Substitutions in a minibinder against a DUF192 domain-containing protein from Aquimonas

Target sequence: MSVFRYRNGSVHCARRGLLLARAAQPQGFAARARGLLGRSRLDPQEALWFDRCSAVHMFGMRMSIDLVFLRAGEVIRLCEDLRPYRFRACAGADASLELAAHQIQALGLRLGDQLEFREHENLQ

Starting binder sequence: DEEEENEFNKKKNPRLAAAARDAKRVLLEQGFDGDELGPAMRKVQRKYGLSLMQISAVIQHAAAALQ

The two are predicted to dock like this:
């Protein structure tokens, strides 16, 4: 039985349109605990979106990431270049979005931006 | 989360429950940004013989309990 389930989709911004074409939401405790473990690189178009998440740990990670905390889709905290073995928390957040390092700047993300995860149609 | 509660139930998973208690203590002692957090969590991992996935889940559980 596979314990790693994902909803695949894209992240859209009300101000900027499509931001991240290859986003995924890990489903269940095992996929959420795995996160990006084992990865040494994240494509600029990739992201992990975690619902019900107000704290993120980087234990065992092999790369830095950019991290966004959301409340009802609104960006309420931006954490650039979060290095391995660091933790971040954001009171009031109900979701987090993990991106390749430097993507906050590259995408022009700002506090207050409204983001939405749009699930891709399952073709397989 | 019911799946998470089952994974850390003392009767079902005593090793993971004990590891989570130790991880909470580490987070309280070191803080979320402490320089010794990584080494301290590796000690928890070794103490309980945890895989990388297990220690990640333990830390996730412990961090959620402190918010």
């Amino acid at each position: 039985m596979s314990v790693f389930r994902y909803r695949n989709g894209s992240v859209h911004c009300a101000r900027r349109g499509l931001l991240l074409a290859r986003a995924a939401q890990p489903q269940g405790f095992a996929a959420r605990a795995r996160g990006l473990l084992g990865r040494s690189r994240l494509d600029p178009q990739e992201a992990l979106w975690f619902d019900r998440c107000s704290a993120v740990h980087m234990f065992g990670m092999r790369m830095s990431i950019d991290l966004v905390f959301l409340r009802a889709g609104e960006v309420i905290r931006l954490c650039e270049d979060l290095r391995p073995y660091r933790f971040r928390a954001c009171a009031g957040a109900d979701a987090s979005l993990e991106l390749a390092a430097h993507q906050i700047q590259a995408l022009g993300l700002r506090l207050g931006d409204q983001l939405e995860f749009r699930e891709h149609e399952n073709l397989q | 989360d019911e799946e998470e509660e089952n994974e850390f139930n003392k009767k079902k998973n005593p090793r993971l429950a004990a590891a989570a208690r130790d991880a909470k203590r580490v987070l309280l002692e070191q803080g979320f940004d402490g320089d010794e957090l990584g080494p301290a969590m590796r000690k928890v991992q070794r103490k309980y013989g945890l895989s990388l996935m297990q220690i990640s889940a333990v830390i996730q559980h412990a961090a959620a309990a402190l918010q």

All structures and binding effects described here are computational predictions, not measurements.

(1) With M41F, predicted binding is about the same as for the starting design, which serves as the template. Met41, in the binder's third helix, rests against target Phe59. The phenylalanine cannot be placed with confidence, so whether its ring takes over this nonpolar contact is uncertain. Met41 is retained.

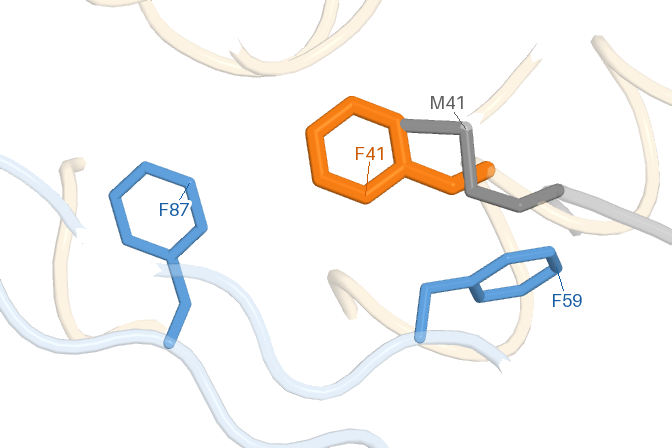
M41F beside target Phe59 and Phe87, with the old side chain in gray, the new one in orange and target residues in blue. Dashes in these pictures mark polar contacts in a single prediction; a bond that most other predictions lack is treated as absent in the text.

(2) L52Y in the binder is expected to lower affinity for the target. Leu52, in the fourth helix, lies against target Leu37 and Gly60. A larger, more polar ring may fit poorly so close to the target backbone, but its position is too uncertain to confirm this. Leu52 stays.

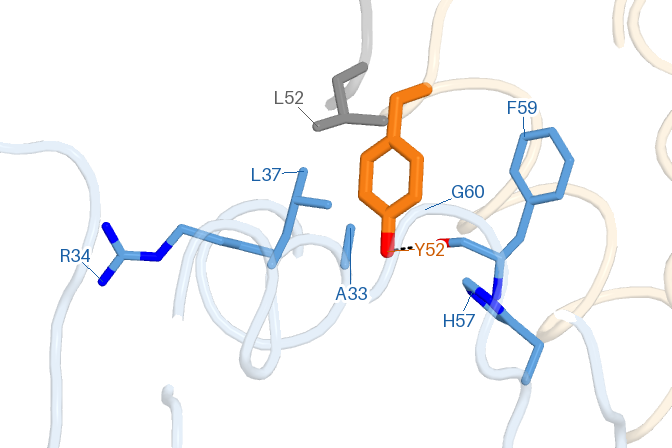
L52Y with target Leu37, Gly60 and nearby residues.

(3) Benchmarked against the template, the A57M candidate ranks higher for predicted binding. Ala57, in the fourth helix, touches only target Phe29, whereas methionine also reaches Ala33, plausibly burying more nonpolar surface. Binder Gln60 and His61 also engage target Phe29, although the backbone of binder Ser56 loses a hydrogen bond to target His57. This candidate becomes the template.

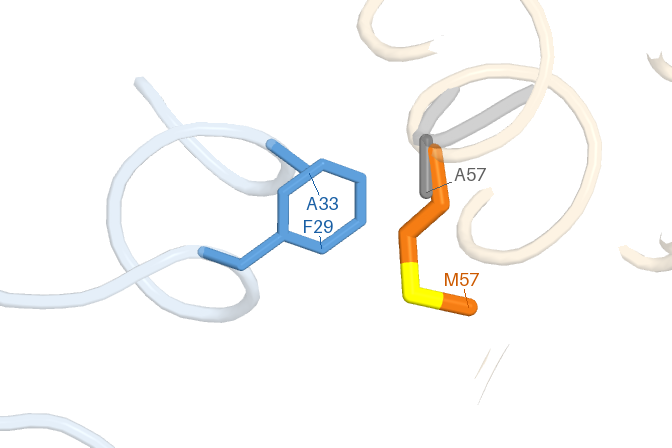
A57M with target Phe29 and Ala33.

(4) F32L weakens the modelled interaction. Phe32, in a binder loop, spans Ala55 and Ala89 on the target's strands, while leucine reaches only Ala89. Binder Leu27 and Asp33 gain contacts with target Phe87 and Arg88, but these apparently do not make up for the broad aromatic ring. Phe32 is kept.

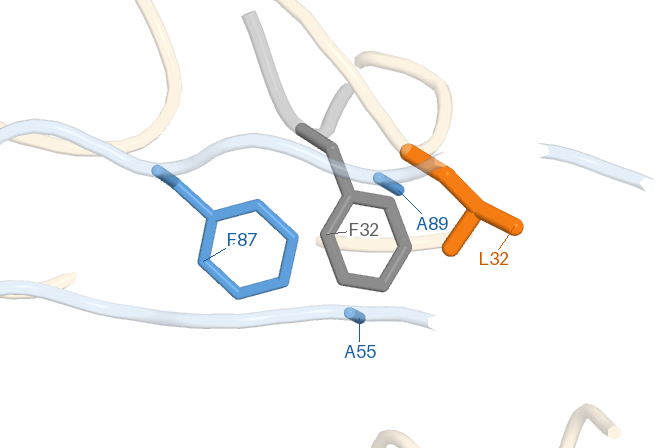
F32L with target Ala55, Phe87 and Ala89.

(5) For A63F, predicted binding improves relative to the template. Ala63, in the fourth helix, makes no lasting contact with the target. Phenylalanine extends across target Ala55, Val56, His57 and Phe87, suggesting that it covers a largely nonpolar strand surface left vacant by alanine. Binder Met41 also reaches target Phe87, while binder His61 leaves target Phe29. A63F is carried forward.

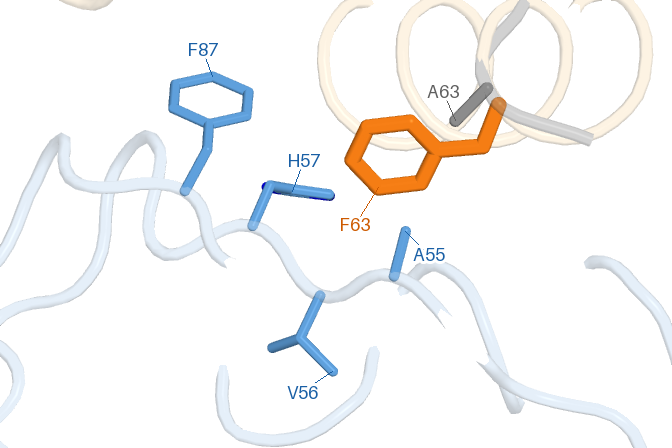
A63F with target Ala55, Val56, His57 and Phe87.

(6) M57Y is expected to lower affinity sharply. Binder Met57 touches target Phe29 and Ala33, but tyrosine keeps only Phe29. Binder Met53 also loses target Ala33, and binder Gln60 loses its hydrogen bond to the backbone of target Phe29. The rigid ring probably cannot settle against this target helix as methionine does. Met57 stays.

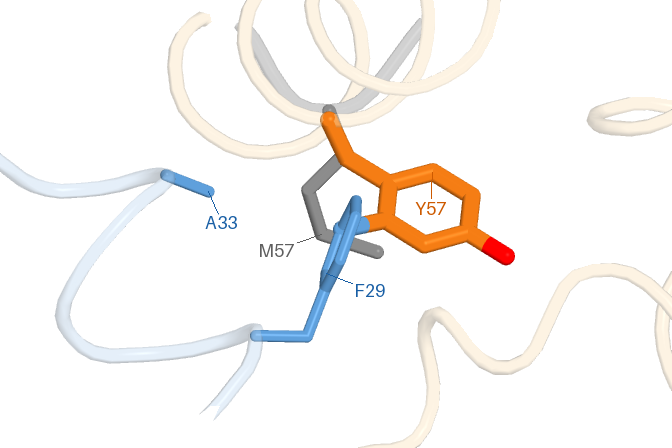
M57Y with target Phe29 and Ala33.

(7) The Q60T candidate ranks above the template for predicted binding. Gln60, in the fourth helix, contacts target Phe29, Arg32 and Ala33 and hydrogen-bonds to the backbones of Phe29 and Ala33. Threonine keeps only the packing against Phe29 and Ala33, so its own contacts do not explain the gain. Elsewhere, binder Asp1 forms a hydrogen bond to the backbone of target Phe29, and binder Glu3 and Asp33 meet target Ala30 and Arg88. Q60T enters the template.

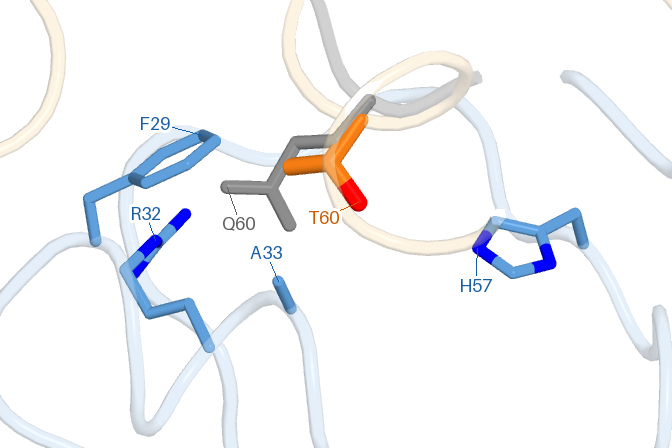
Q60T with target Phe29, Arg32, Ala33 and His57.

(8) With H61V, the computed interaction is undermined. His61, in the fourth helix, touches target Phe29 in this template, and so does valine. Binder Asp1 and Glu3 lose their contacts with target Phe29 and Ala30, while binder Glu4 gains contacts with target Gly28 and the Phe29 backbone. Valine's smaller surface or weak helix preference may be responsible. His61 is retained.

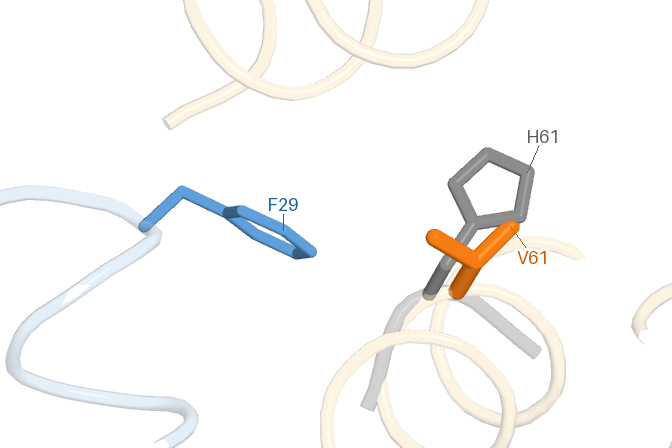
H61V with target Phe29.

(9) For F63D, predicted binding deteriorates greatly. Binder Phe63 covers target Ala55, Val56, His57 and Phe87, whereas aspartate only grazes Ala55. The salt bridge from binder Asp33 to target Arg88 and the hydrogen bond from binder Asp1 also disappear. As with alanine, the patch is left uncovered, and a charge beside it probably adds a penalty. Phe63 stays.

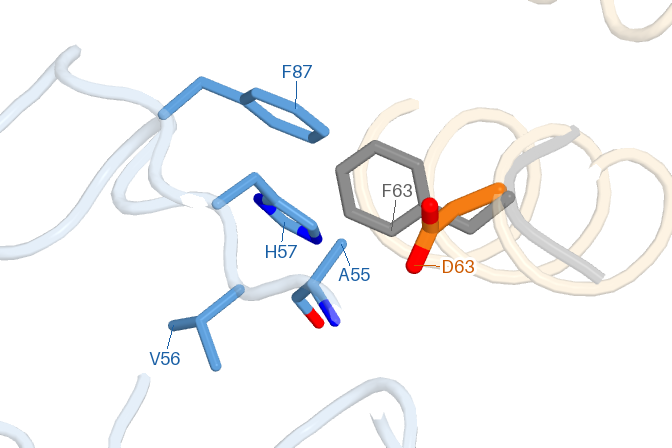
F63D with target Ala55, Val56, His57 and Phe87.

(10) F32Y is expected to leave affinity essentially intact. In this template, binder Phe32 only brushes target Ala55, Phe87, Arg88 and Ala89, and tyrosine brushes the last three. Since leucine fares worse, the ring seems to matter here, while an added hydroxyl makes little difference. The template is unchanged.

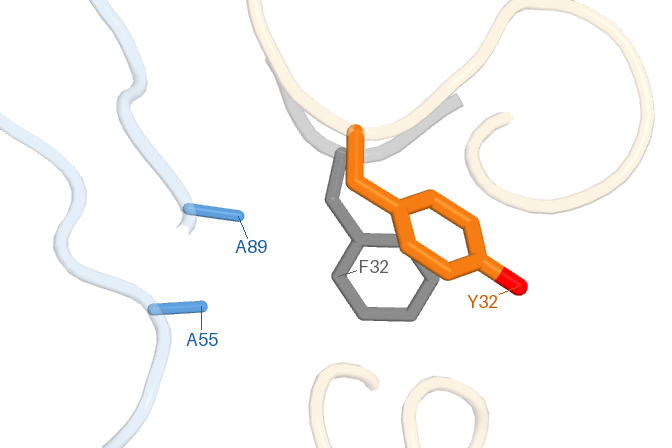
F32Y with target Ala55 and Ala89.

(11) Against the template, the M57Q candidate ranks far lower for predicted binding. Glutamine touches target Phe29 and Ala33 just as methionine does, and binder Thr60 even gains a hydrogen bond to target His57. The contacts alone therefore do not explain the drop, which may reflect the cost of holding a polar amide against a nonpolar surface. Met57 is kept.

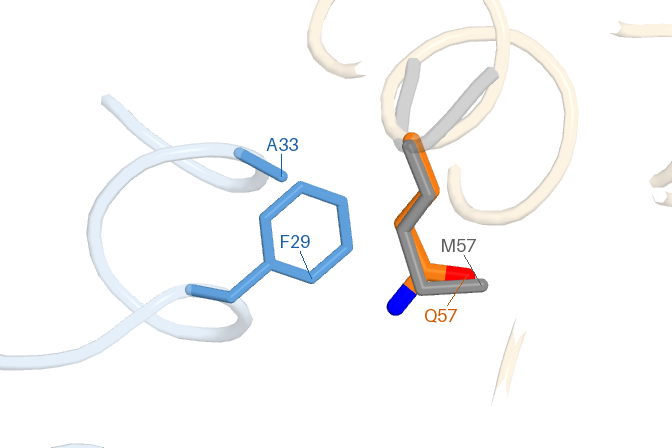
M57Q with target Phe29 and Ala33.

(12) I55M reinforces the modelled interaction. In the binder's fourth helix, both Ile55 and its replacement lie against Phe59 in a target loop. Binder Leu52 now joins them there, binder Met53 reaches target Leu37, and binder Thr60 hydrogen-bonds to target His57, although the salt bridge to target Arg88 is lost. The unbranched, flexible side chain may let the helix seat more closely. This candidate becomes the template.

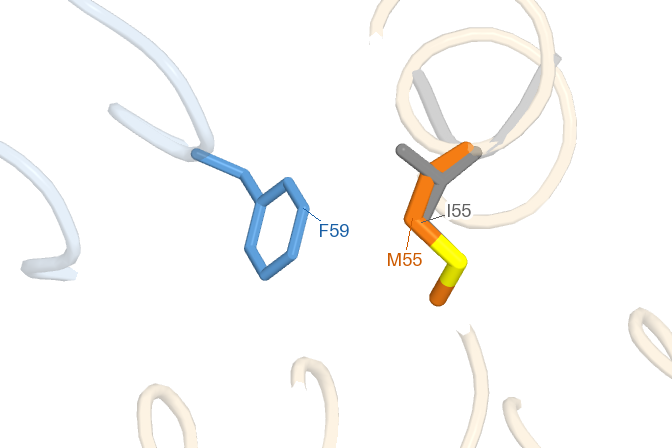
I55M with target Phe59.

(13) For E7L, predicted binding persists largely unchanged. Glu7, in the binder's first helix, has no stable target contact, while leucine reaches target Phe29. Binder Met53 meanwhile loses target Ala33. With several binder residues already around target Phe29, another may have little to add. Glu7 stays.

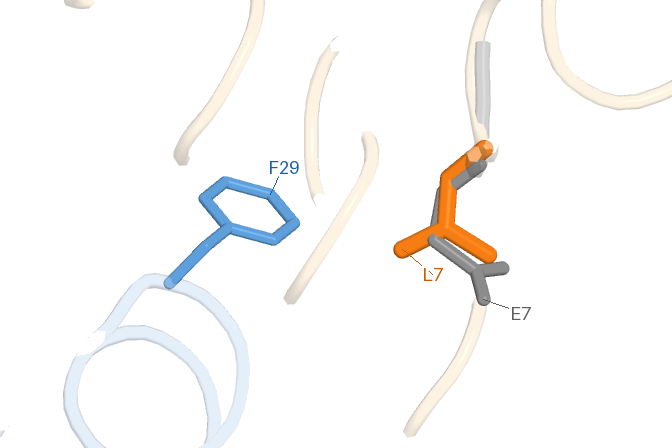
E7L with target Phe29.

(14) F32Y, now on the template carrying Met55, is again expected to preserve affinity. Binder Phe32 touches target Ala89, and tyrosine adds Ala55. Binder Asp33 regains its salt bridge to target Arg88, while binder Thr60 loses its hydrogen bond to target His57. Either ring appears adequate, and Phe32 is retained.

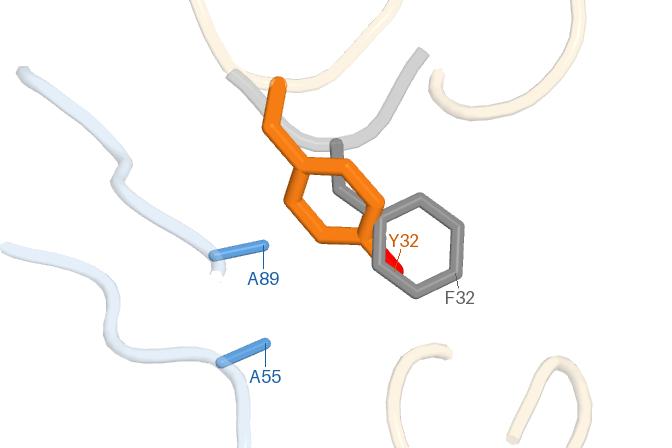
F32Y with target Ala55 and Ala89.

(15) The I59M candidate ranks far below the template for predicted binding. Ile59, in the binder's fourth helix, sits against target His57, Phe59 and Phe87, and methionine meets the same three. Binder Asp1 and Glu4 lose target Phe29, which binder Asn6 picks up, and binder Met53 loses target Leu37. The unchanged partners suggest that shape matters, with compact, branched isoleucine perhaps fitting better among these rings. Ile59 is kept.

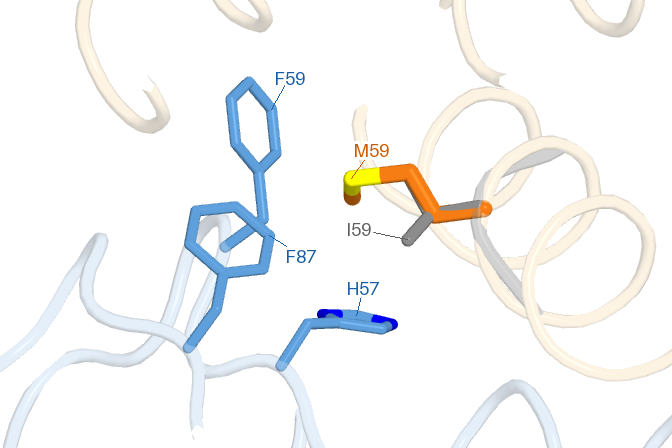
I59M with target His57, Phe59 and Phe87.

(16) With T60Q, the computed interaction is essentially undisturbed. The restored glutamine keeps target Phe29 and Ala33 but lacks threonine's hydrogen bond to target His57. Binder Asp1, Met53 and His61 lose contacts, while the salt bridge to target Arg88 returns. Threonine's earlier advantage may therefore depend on the surrounding sequence, which now includes binder Met55. Thr60 stays.

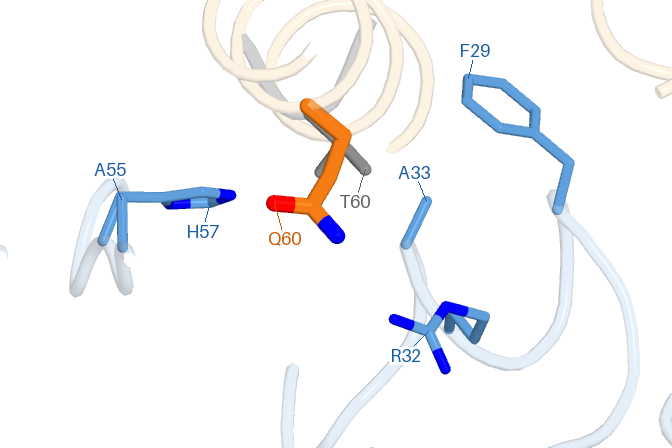
T60Q with target Phe29, Arg32, Ala33, Ala55 and His57.

(17) For E3Q, predicted binding remains about level with the template. Glu3, in the binder's first helix, rests on target Ala30 and hydrogen-bonds to its backbone, whereas glutamine only skims it. Binder Met53 loses target Leu37 and binder Thr60 loses its hydrogen bond, while the salt bridge to target Arg88 reappears. The Glu3 contacts seem dispensable, but the substitution brings no gain and is not adopted.

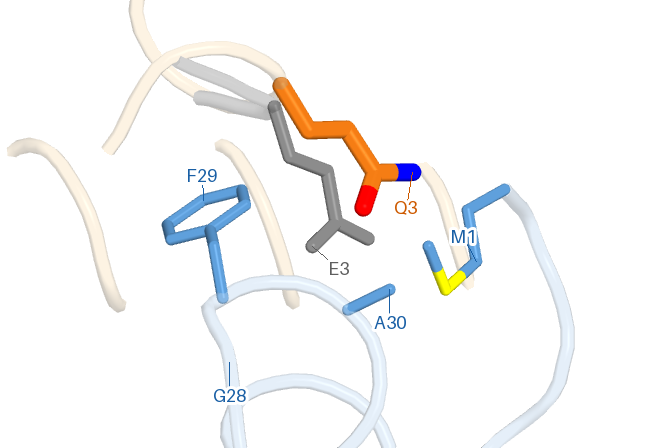
E3Q with target Gly28, Phe29 and Ala30.

The best design overall carries I55M+A57M+Q60T+A63F. Its interface is modelled with confidence, and it ranks far above the starting design for predicted binding.

Final binder sequence: DEEEENEFNKKKNPRLAAAARDAKRVLLEQGFDGDELGPAMRKVQRKYGLSLMQMSMVITHAFAALQ

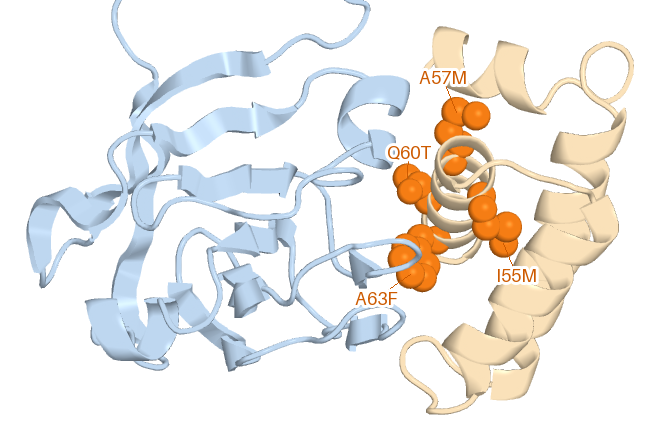
The final complex, with the target in pale blue, the binder in pale orange and the side chains that differ from the start as orange spheres.

Against this target, the predictions favor a largely nonpolar face on the binder's fourth helix. They call for a flexible, nonpolar methionine at binder position 57, against target Phe29 and Ala33, and a phenylalanine at binder position 63, across target Ala55, Val56, His57 and Phe87. Around target Phe59, shape appears decisive: methionine is preferred at binder position 55, but branched isoleucine at 59. Binder Leu52, His61 and an aromatic ring at 32 are worth keeping, while position 60 accepts threonine or glutamine in the final context. Binder Ser56 hydrogen-bonds to target His57 and the Ala33 backbone, although its contribution is untested.

The predictions argue most strongly against tyrosine or glutamine at binder position 57, aspartate at 63 and methionine at 59, and also against tyrosine at 52, leucine at 32 and valine at 61. The substitutions tried in the first helix have little computed effect, and the salt bridge to target Arg88 comes and goes without tracking the outcome.